The target was 6-carboxy-5,6,7,8-tetrahydropterin synthase from Myxococcia. The site spanned a largely polar helical surface, a neighboring loop and strands bearing hydrophobic side chains.

Target sequence: MVAFRPGIVWTQISHRRRNLQRPLYLPWRHTLMKRFGIRVDKQYFNFGSAHFLLFPDGTREELHGHNYQCTVDVIGALGDGDVVLDFIPFKPIVKQCCDELDHLTLLPRDSKWLTITEHEKEIEVWHGEDRFIFPKRDVRILPIPNTSSERLAEFIAGEILKRTRKMLPTTQIHSIRVSVQESPGQAGIFEETLTD

The starting binder was a nanobody, numbered here sequentially along the chain: QVQLVESGGGLVQAGGSLRLSCAASGSVLYILTMGWYRQAPGKQRELVAVISRTGKPAYADSVEGRSTISSDNAKNTVYLQLSSLKPEDTAVYYCNASARGRSPLEDPEFYWGQGTQVTVSS

Backbone model:
């Protein structure tokens, strides 16, 4: 009786394990490359704010405003019910982040070109010989060096992440992308990968 | 710090109406948003309505067309009028606020009320 060599069968299974290297090329690789995400872009993710940019040469544009519109994309792990996160509690988080900027003059705390002084009832801002005085209730001072749409997107993303971690603690976010549209056809974008 | 006190909950027949109110108190605070969430037994807390300091509302789809959120900024009070109530509106309703201190450098914080029960009988 000639027994078939188990090693040859296991070599064919090893051939299948070498074909299991095919998971390096087929289902395993495709599964490892799968990314799931959500987008929220409700019309009410907006804020109307006044600001000005500081340019690299230290000059300033005039104070003016935009009607900003915010869109948020989140890539993350699927949780219970095969969702990245629940839209229902997430949309209010985004809306509140937007509303907290609405009807305010936005000032960049970390600008090297501005002197911002807080008084009892007012905020005083100097740029060179130009002086602004605002009631405290009319301004928000943000921890950013400039109020570009990109830096506003970065700020909003940070606020969204903080609140999502508190209110949706089982969510695993791998990346976030925030788009801040300052006018039709123009948006600043911030994207951050969070894991490892 | 902000304290939120809800009122106006109770038992209502299906098809009826009620008005919830939430008063915020605290010194040297700027309320930026106020709103209402609800939580039915065995379900997650969900938005009902939210309103910004400037009067911009948003509503959950489940209550749109039969709810109105409004505010009285002088009293730091938000109101939710619900009409055409359904048994599925039965939940604990929580007031929520985003508020900041007097300094525009301060980040806003979230505050929650204790909740008020709304029960809609069929």
């Amino acid at each position: 009786m000639v027994a078939f060599r188990p090693g040859i069968v296991w070599t064919q299974i090893s051939h299948r394990r070498r074909n299991l290297q095919r998971p390096l090329y087929l289902p395993w690789r495709h599964t490892l490359m799968k990314r799931f995400g959500i987008r929220v872009d409700k019309q009410y993710f907006n804020f109307g704010s006044a600001h000005f940019l500081l340019f690299p040469d230290g000059t300033r544009e005039e104070l003016h405003g935009h009607n900003y519109q915010c869109t948020v994309d989140v890539i993350g792990a699927l949780g219970d019910g095969d969702v990245v996160l629940d839209f229902i509690p997430f949309k209010p988080i985004v809306k509140q982040c937007c509303d907290e900027l609405d009807h305010l003059t936005l000032l960049p705390r970390d600008s090297k070109w501005l002197t911002i002084t807080e008084h009892e009832k007012e905020i005083e801002v100097w740029h060179g010989e130009d002086r602004f005085i605002f009631p405290k209730r009319d301004v928000r001072i943000l921890p950013i060096p400039n109020t570009s749409s990109e830096r506003l997107a970065e700020f909003i993303a940070g606020e969204i992440l903080k609140r999502t971690r508190k209110m949706l603690p089982t969510t695993q976010i791998h990346s976030i992308r925030v788009s801040v549209q300052e006018s039709p056809g123009q948006a600043g974008i911030f994207e951050e990968t969070l894991t490892d | 710090q902000v304290q939120l006190v809800e009122s106006g909950g109770g038992l209502v027949q299906a098809g009826g109406s009620l008005r919830l109110s939430c008063a915020a108190s605290g010194s040297v605070l700027y309320i930026l948003t106020m709103g209402w969430y609800r939580q039915a037994p065995g379900k997650q807390r969900e938005l009902v309505a939210v309103i910004s300091r400037t009067g911009k509302p948003a509503y959950a789809d489940s209550v749109e067309g039969r709810s109105t959120i409004s505010s009285d900024n002088a009293k730091n009070t938000v109101y939710l009028q619900l009409s055409s109530l359904k048994p599925e509106d039965t939940a604990v309703y929580y007031c929520n606020a985003s508020a900041r201190g007097r300094s525009p450098l301060e980040d806003p914080e979230f505050y929650w009320g204790q909740g008020t029960q709304v029960t809609v009988s069929s």

All structures and binding effects described here were predicted computationally, and none was measured. Substitutions always refer to the nanobody, and their contact partners to the target.

The first variant, S52F, replaced a CDR2 serine that lay against target D99. Predicted affinity fell sharply, and no reliable pose emerged. A phenyl ring was probably too bulky for this spot beside a carboxylate.

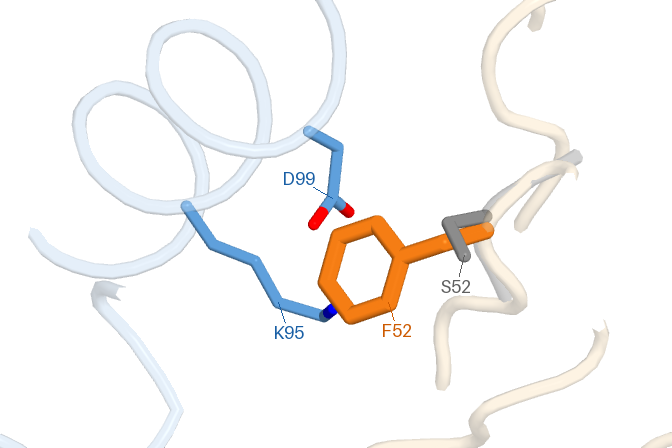
Close-up of S52F overlaid on the starting pose near target K95 and D99, with the old side chain gray, the new one orange and target residues blue. Here and below, any dashes link polar atoms that lie close in one sampled model; the text counts only contacts that most of the models share.

S98F removed a CDR3 hydroxyl that hydrogen-bonded to target E100. The result was a large predicted loss. The ring rested on E100 but could not bond to it, and nearby nanobody N96 lost its hydrogen bond to target Q96, suggesting that bulk disturbed this polar patch.

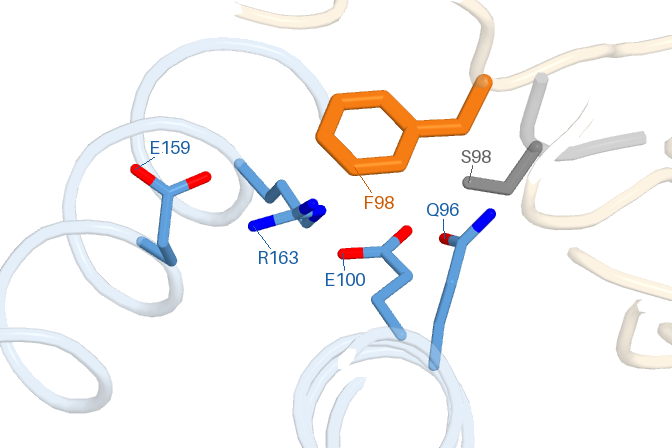
S98F with target Q96, E100, E159 and R163.

F110H altered a CDR3 ring lying against target Q96, R163 and M167. Predicted affinity was essentially unchanged, so the starting design stayed. Histidine hydrogen-bonded to Q96 and R163, perhaps making up for the lost hydrophobic contact.

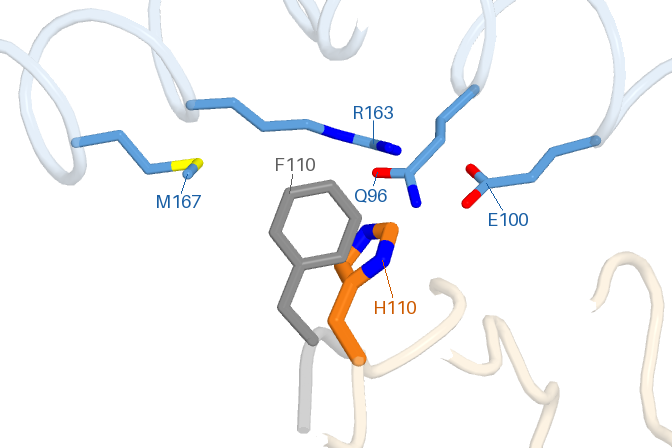
F110H with target Q96, E100, R163 and M167.

In CDR1, L32T shortened a leucine that leaned on target E100. Predicted affinity fell. Threonine still reached E100, but nanobody T33 lost its hydrogen bond to target Q96, so leucine may have helped to seat the loop.

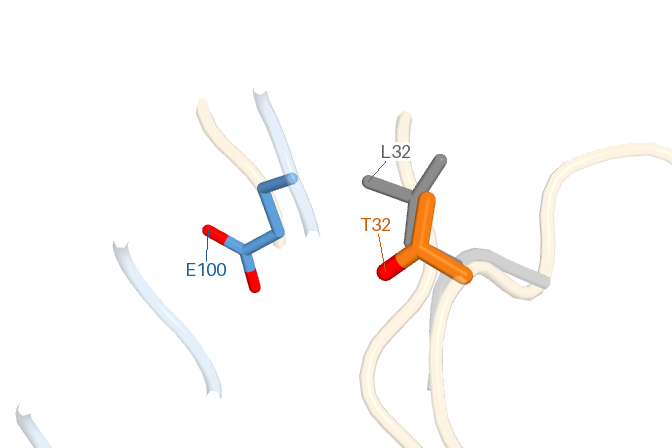
L32T beside target E100.

R100L exchanged a CDR3 arginine that hydrogen-bonded to the backbone of target V139. This brought a predicted gain, and the variant became the current lead. Leucine packed against target R140, while nanobody Y30 took over the bond to V139. Removing a positive charge near target K136, R137 and R140 plausibly helped.

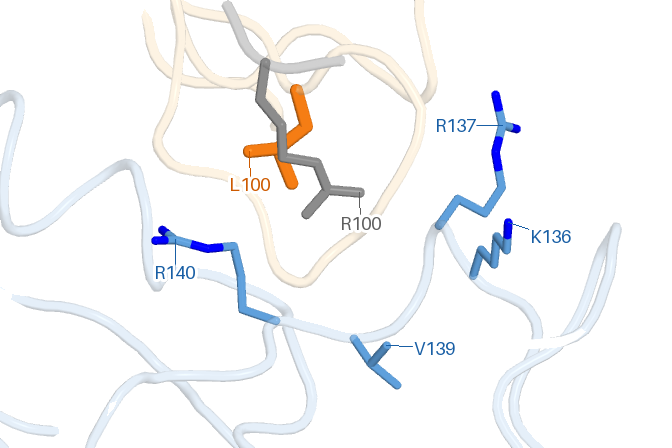
R100L with target K136, R137, V139 and R140.

Next came L32Y+T33Q+R53M+P57E. In the current lead, L32 touched target E100, T33 bonded to Q96, R53 bonded to the H103 backbone, and P57 grazed K95. Predicted affinity dropped steeply. With no dependable pose, the loss could not be traced to any one substitution.

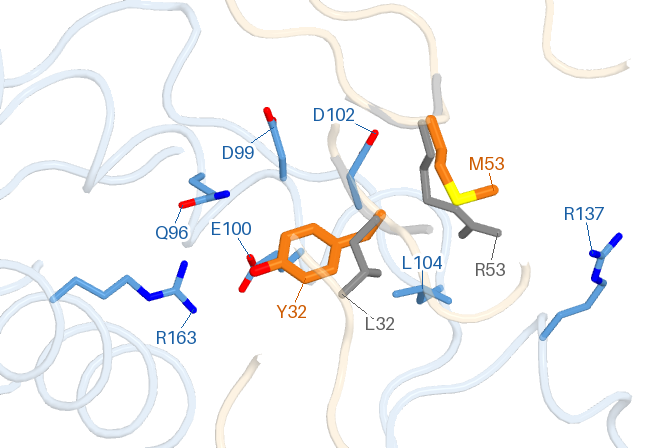
R53M and L32Y overlaid on the lead's pose, near target Q96, D99, E100, D102, L104, R137 and R163.

P104L changed a CDR3 proline that sat on target I123, K136, V139 and I141 and shared a backbone hydrogen bond with I141. Predicted affinity rose, and the substitution joined R100L in the current lead. Leucine packed on I123, K136 and I141, with its backbone now bonding to E118. The larger, more flexible side chain probably fitted this hydrophobic patch better.

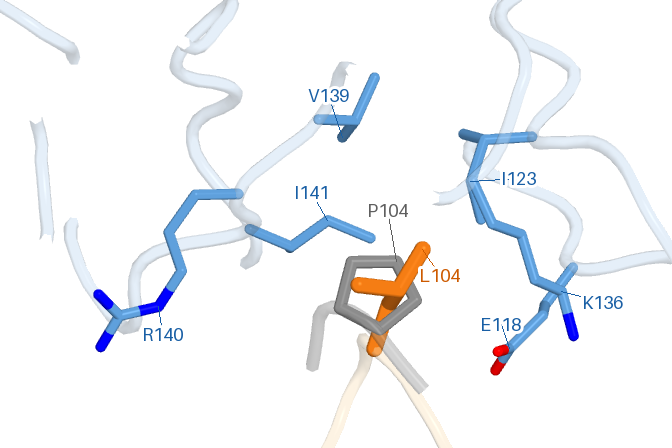
P104L with target E118, I123, K136, V139, R140 and I141.

L29P+K56Y+L104K+F110Y altered that leucine along with L29, which skimmed target E118 and K136; K56, which touched D99 and formed a salt bridge with D102; and F110, which rested on R163. A large predicted loss followed, and the complex could not be modelled with confidence. Lysine seemed ill suited to a patch of isoleucines beside target K136, though its effect was not isolated.

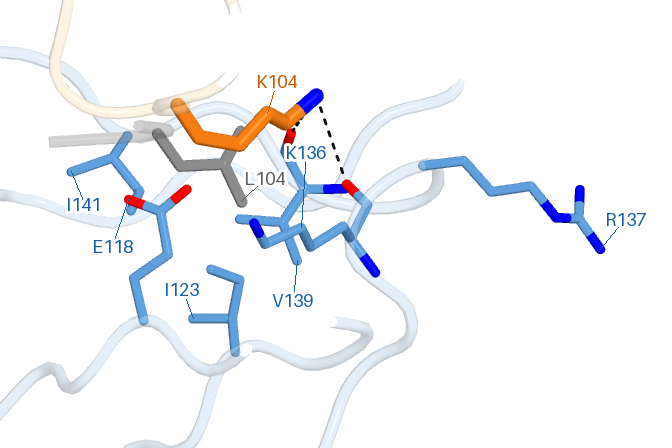
L104K with target E118, I123, K136, R137, V139 and I141.

R102P replaced a CDR3 arginine that only brushed target E118. Predicted affinity declined. The proline's backbone bonded to target K136, while nanobody Y30 shifted onto K136 and gave up its bond to V139. These contacts did not clearly explain the loss.

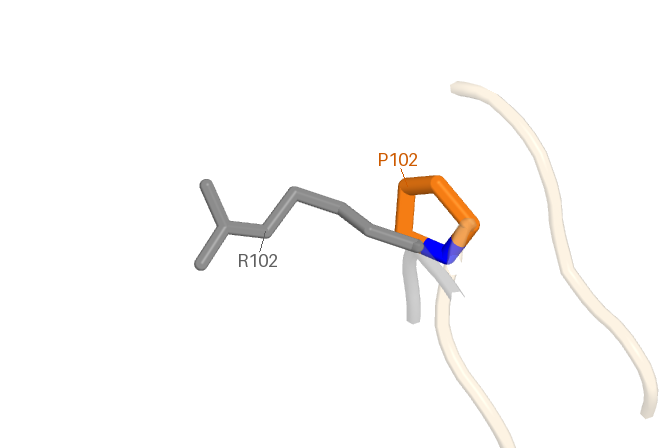
Close-up of R102P, with no target residue near enough to be drawn.

The same substitution reappeared in P57T+R102P+P108L+F110D. Beforehand, P57 and R102 lightly touched target K95 and E118 respectively, P108 packed on R140, and F110 on R163. The combination gave a predicted gain, and all four were carried into the current lead. D110 formed a salt bridge with target K166, the T57 backbone bonded to K95, and P102 and L108 made only glancing contacts. An acid near target R163 and K166 made chemical sense, but no single substitution could be credited. Since R102P alone had been unfavorable, its companions either outweighed its cost or changed its effect.

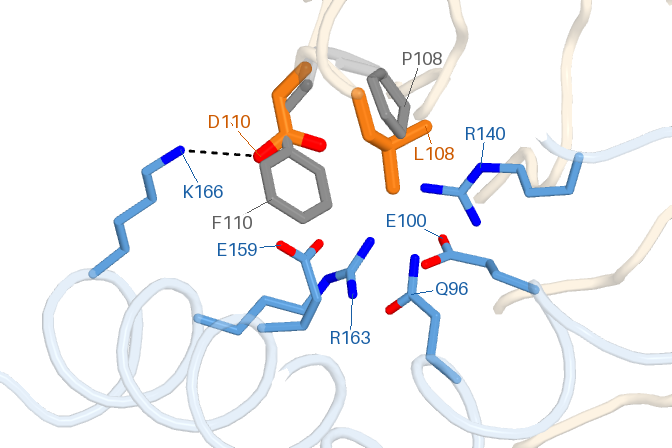
F110D and P108L with target Q96, E100, R140, E159, R163 and K166.

Y30G+K56S+P102R+L104G involved Y30, which lay on target K136; K56, which engaged N46, D99 and D102; the lightly contacting P102; and L104 on the isoleucine patch. Predicted affinity fell a long way. G30 made no lasting contact, S56 bonded to target K95, R102 remained peripheral, and G104 kept only the backbone bond to E118. The packing lost with the two glycines was a likely cause.

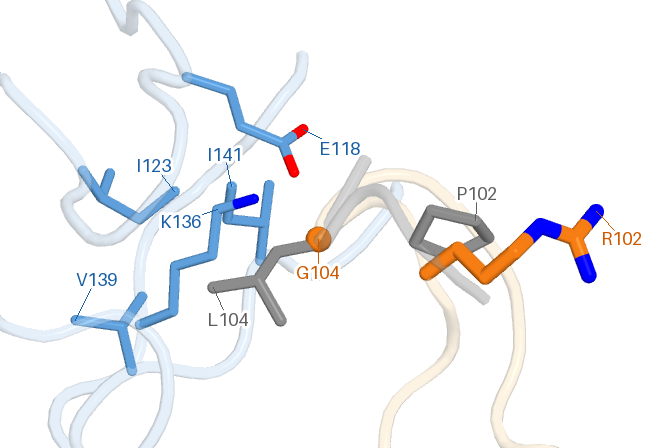
L104G and P102R with target E118, I123, K136, V139 and I141.

In Y30R+T54N+S103Y+D110Y, the outgoing residues were Y30 on target K136, T54 bonded to D102 and touching H103, S103 bonded to E118, and D110 paired with K166. The predicted loss was large. N54 bonded to target D102 and H103, Y103 lay against E118, and Y110 engaged R163. However, R30 found no stable partner and the K166 salt bridge was gone, either of which may have contributed.

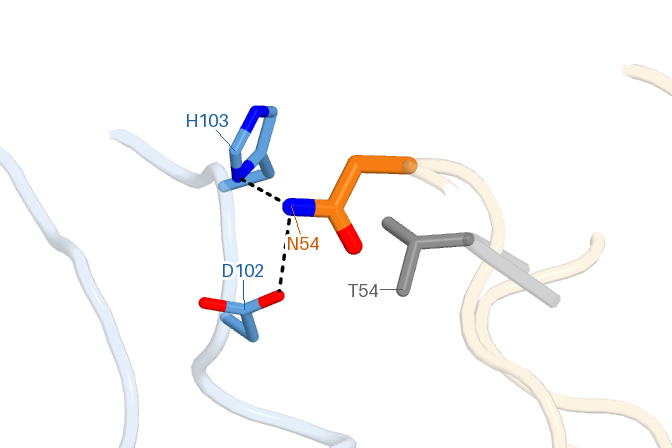
T54N with target D102 and H103.

K56S on its own removed the lysine's hydrogen bond to target N46, its packing on D99 and D102, and its salt bridge with D102. Predicted affinity held about level, and the current lead was retained. Serine bonded to target K95 and D99 instead, apparently an adequate trade. This made K56S an unlikely main cause of the earlier loss in combination.

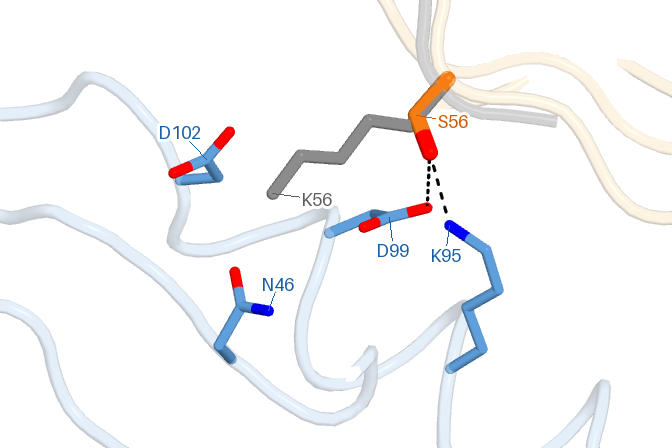
K56S with target N46, K95, D99 and D102.

Y30W enlarged the CDR1 ring resting on target K136. There was no appreciable predicted change, and tyrosine stayed. Tryptophan preserved that contact and also reached R137, suggesting that either ring could cover the lysine's aliphatic stem.

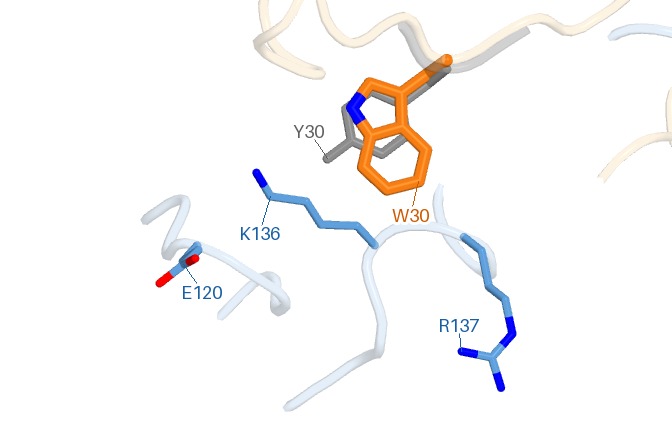
Y30W with target E120, K136 and R137.

Y30S put a small polar residue in place of the same tyrosine on target K136. Here predicted affinity fell. Serine made no persistent contact, as with glycine and arginine before, which implied that the ring mattered more than the hydroxyl.

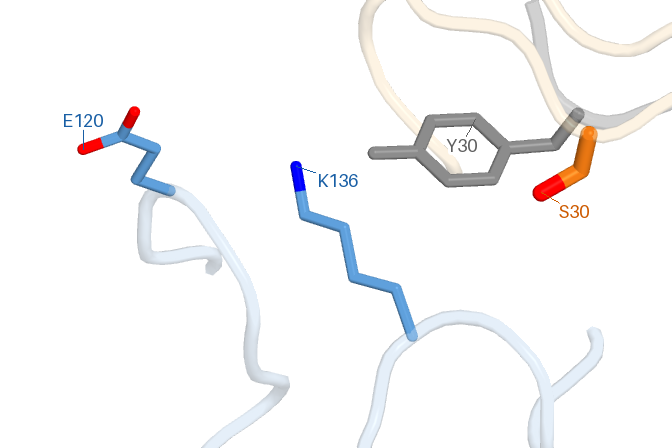
Y30S with target E120 and K136.

K56S+L104G+D107P+D110H changed the lysine paired with target D102, the leucine on I123 and I141, an aspartate with no regular partner, and the aspartate paired with K166. It produced a large predicted loss. S56 bonded to target K95, G104 held only its backbone bond to E118, P107 made no stable contact, and H110 grazed E100 and R163. As K56S alone was neutral, the lost leucine packing and K166 salt bridge were the likelier causes, although the proline could not be excluded.

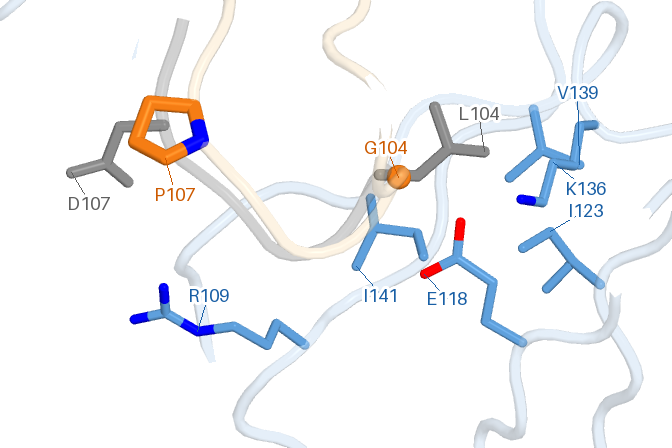
L104G and D107P with target R109, E118, I123, K136, V139 and I141.

The best design overall therefore carried P57T+R100L+R102P+P104L+P108L+F110D. Its predicted affinity was far above that of the starting nanobody, and its interface was modelled with confidence.

Final sequence: QVQLVESGGGLVQAGGSLRLSCAASGSVLYILTMGWYRQAPGKQRELVAVISRTGKTAYADSVEGRSTISSDNAKNTVYLQLSSLKPEDTAVYYCNASALGPSLLEDLEDYWGQGTQVTVSS

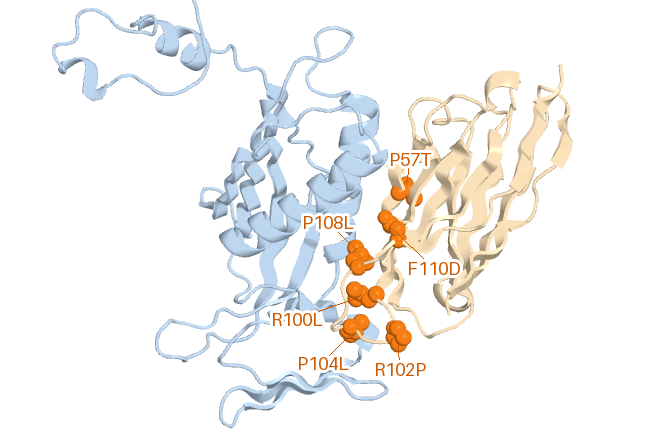
The whole final complex, with the target pale blue, the nanobody pale orange and side chains that differ from the start as orange spheres.

Taken together, the predictions favored hydrophobic packing on one side of this site and polar contacts on the other. The clearest preferences in the nanobody were leucine at 104 against target I123 and I141, leucine over arginine at 100 near the basic patch, and an aromatic ring at 30 on target K136. Facing the helix that carries target Q96, D99 and E100, they favored leucine at nanobody position 32 and small serines at 52 and 98. Position 56 accepted lysine or serine, each with polar partners. Aspartate at 110, paired with target K166, belonged to the best design but was never tested alone.

The changes to avoid, by these predictions, were phenylalanine at nanobody positions 52 or 98, trimming 30 to serine or 32 to threonine, and proline at 102 without its accompanying substitutions. Glycine or lysine at 104 also looked unfavorable, though only combined variants supported that view.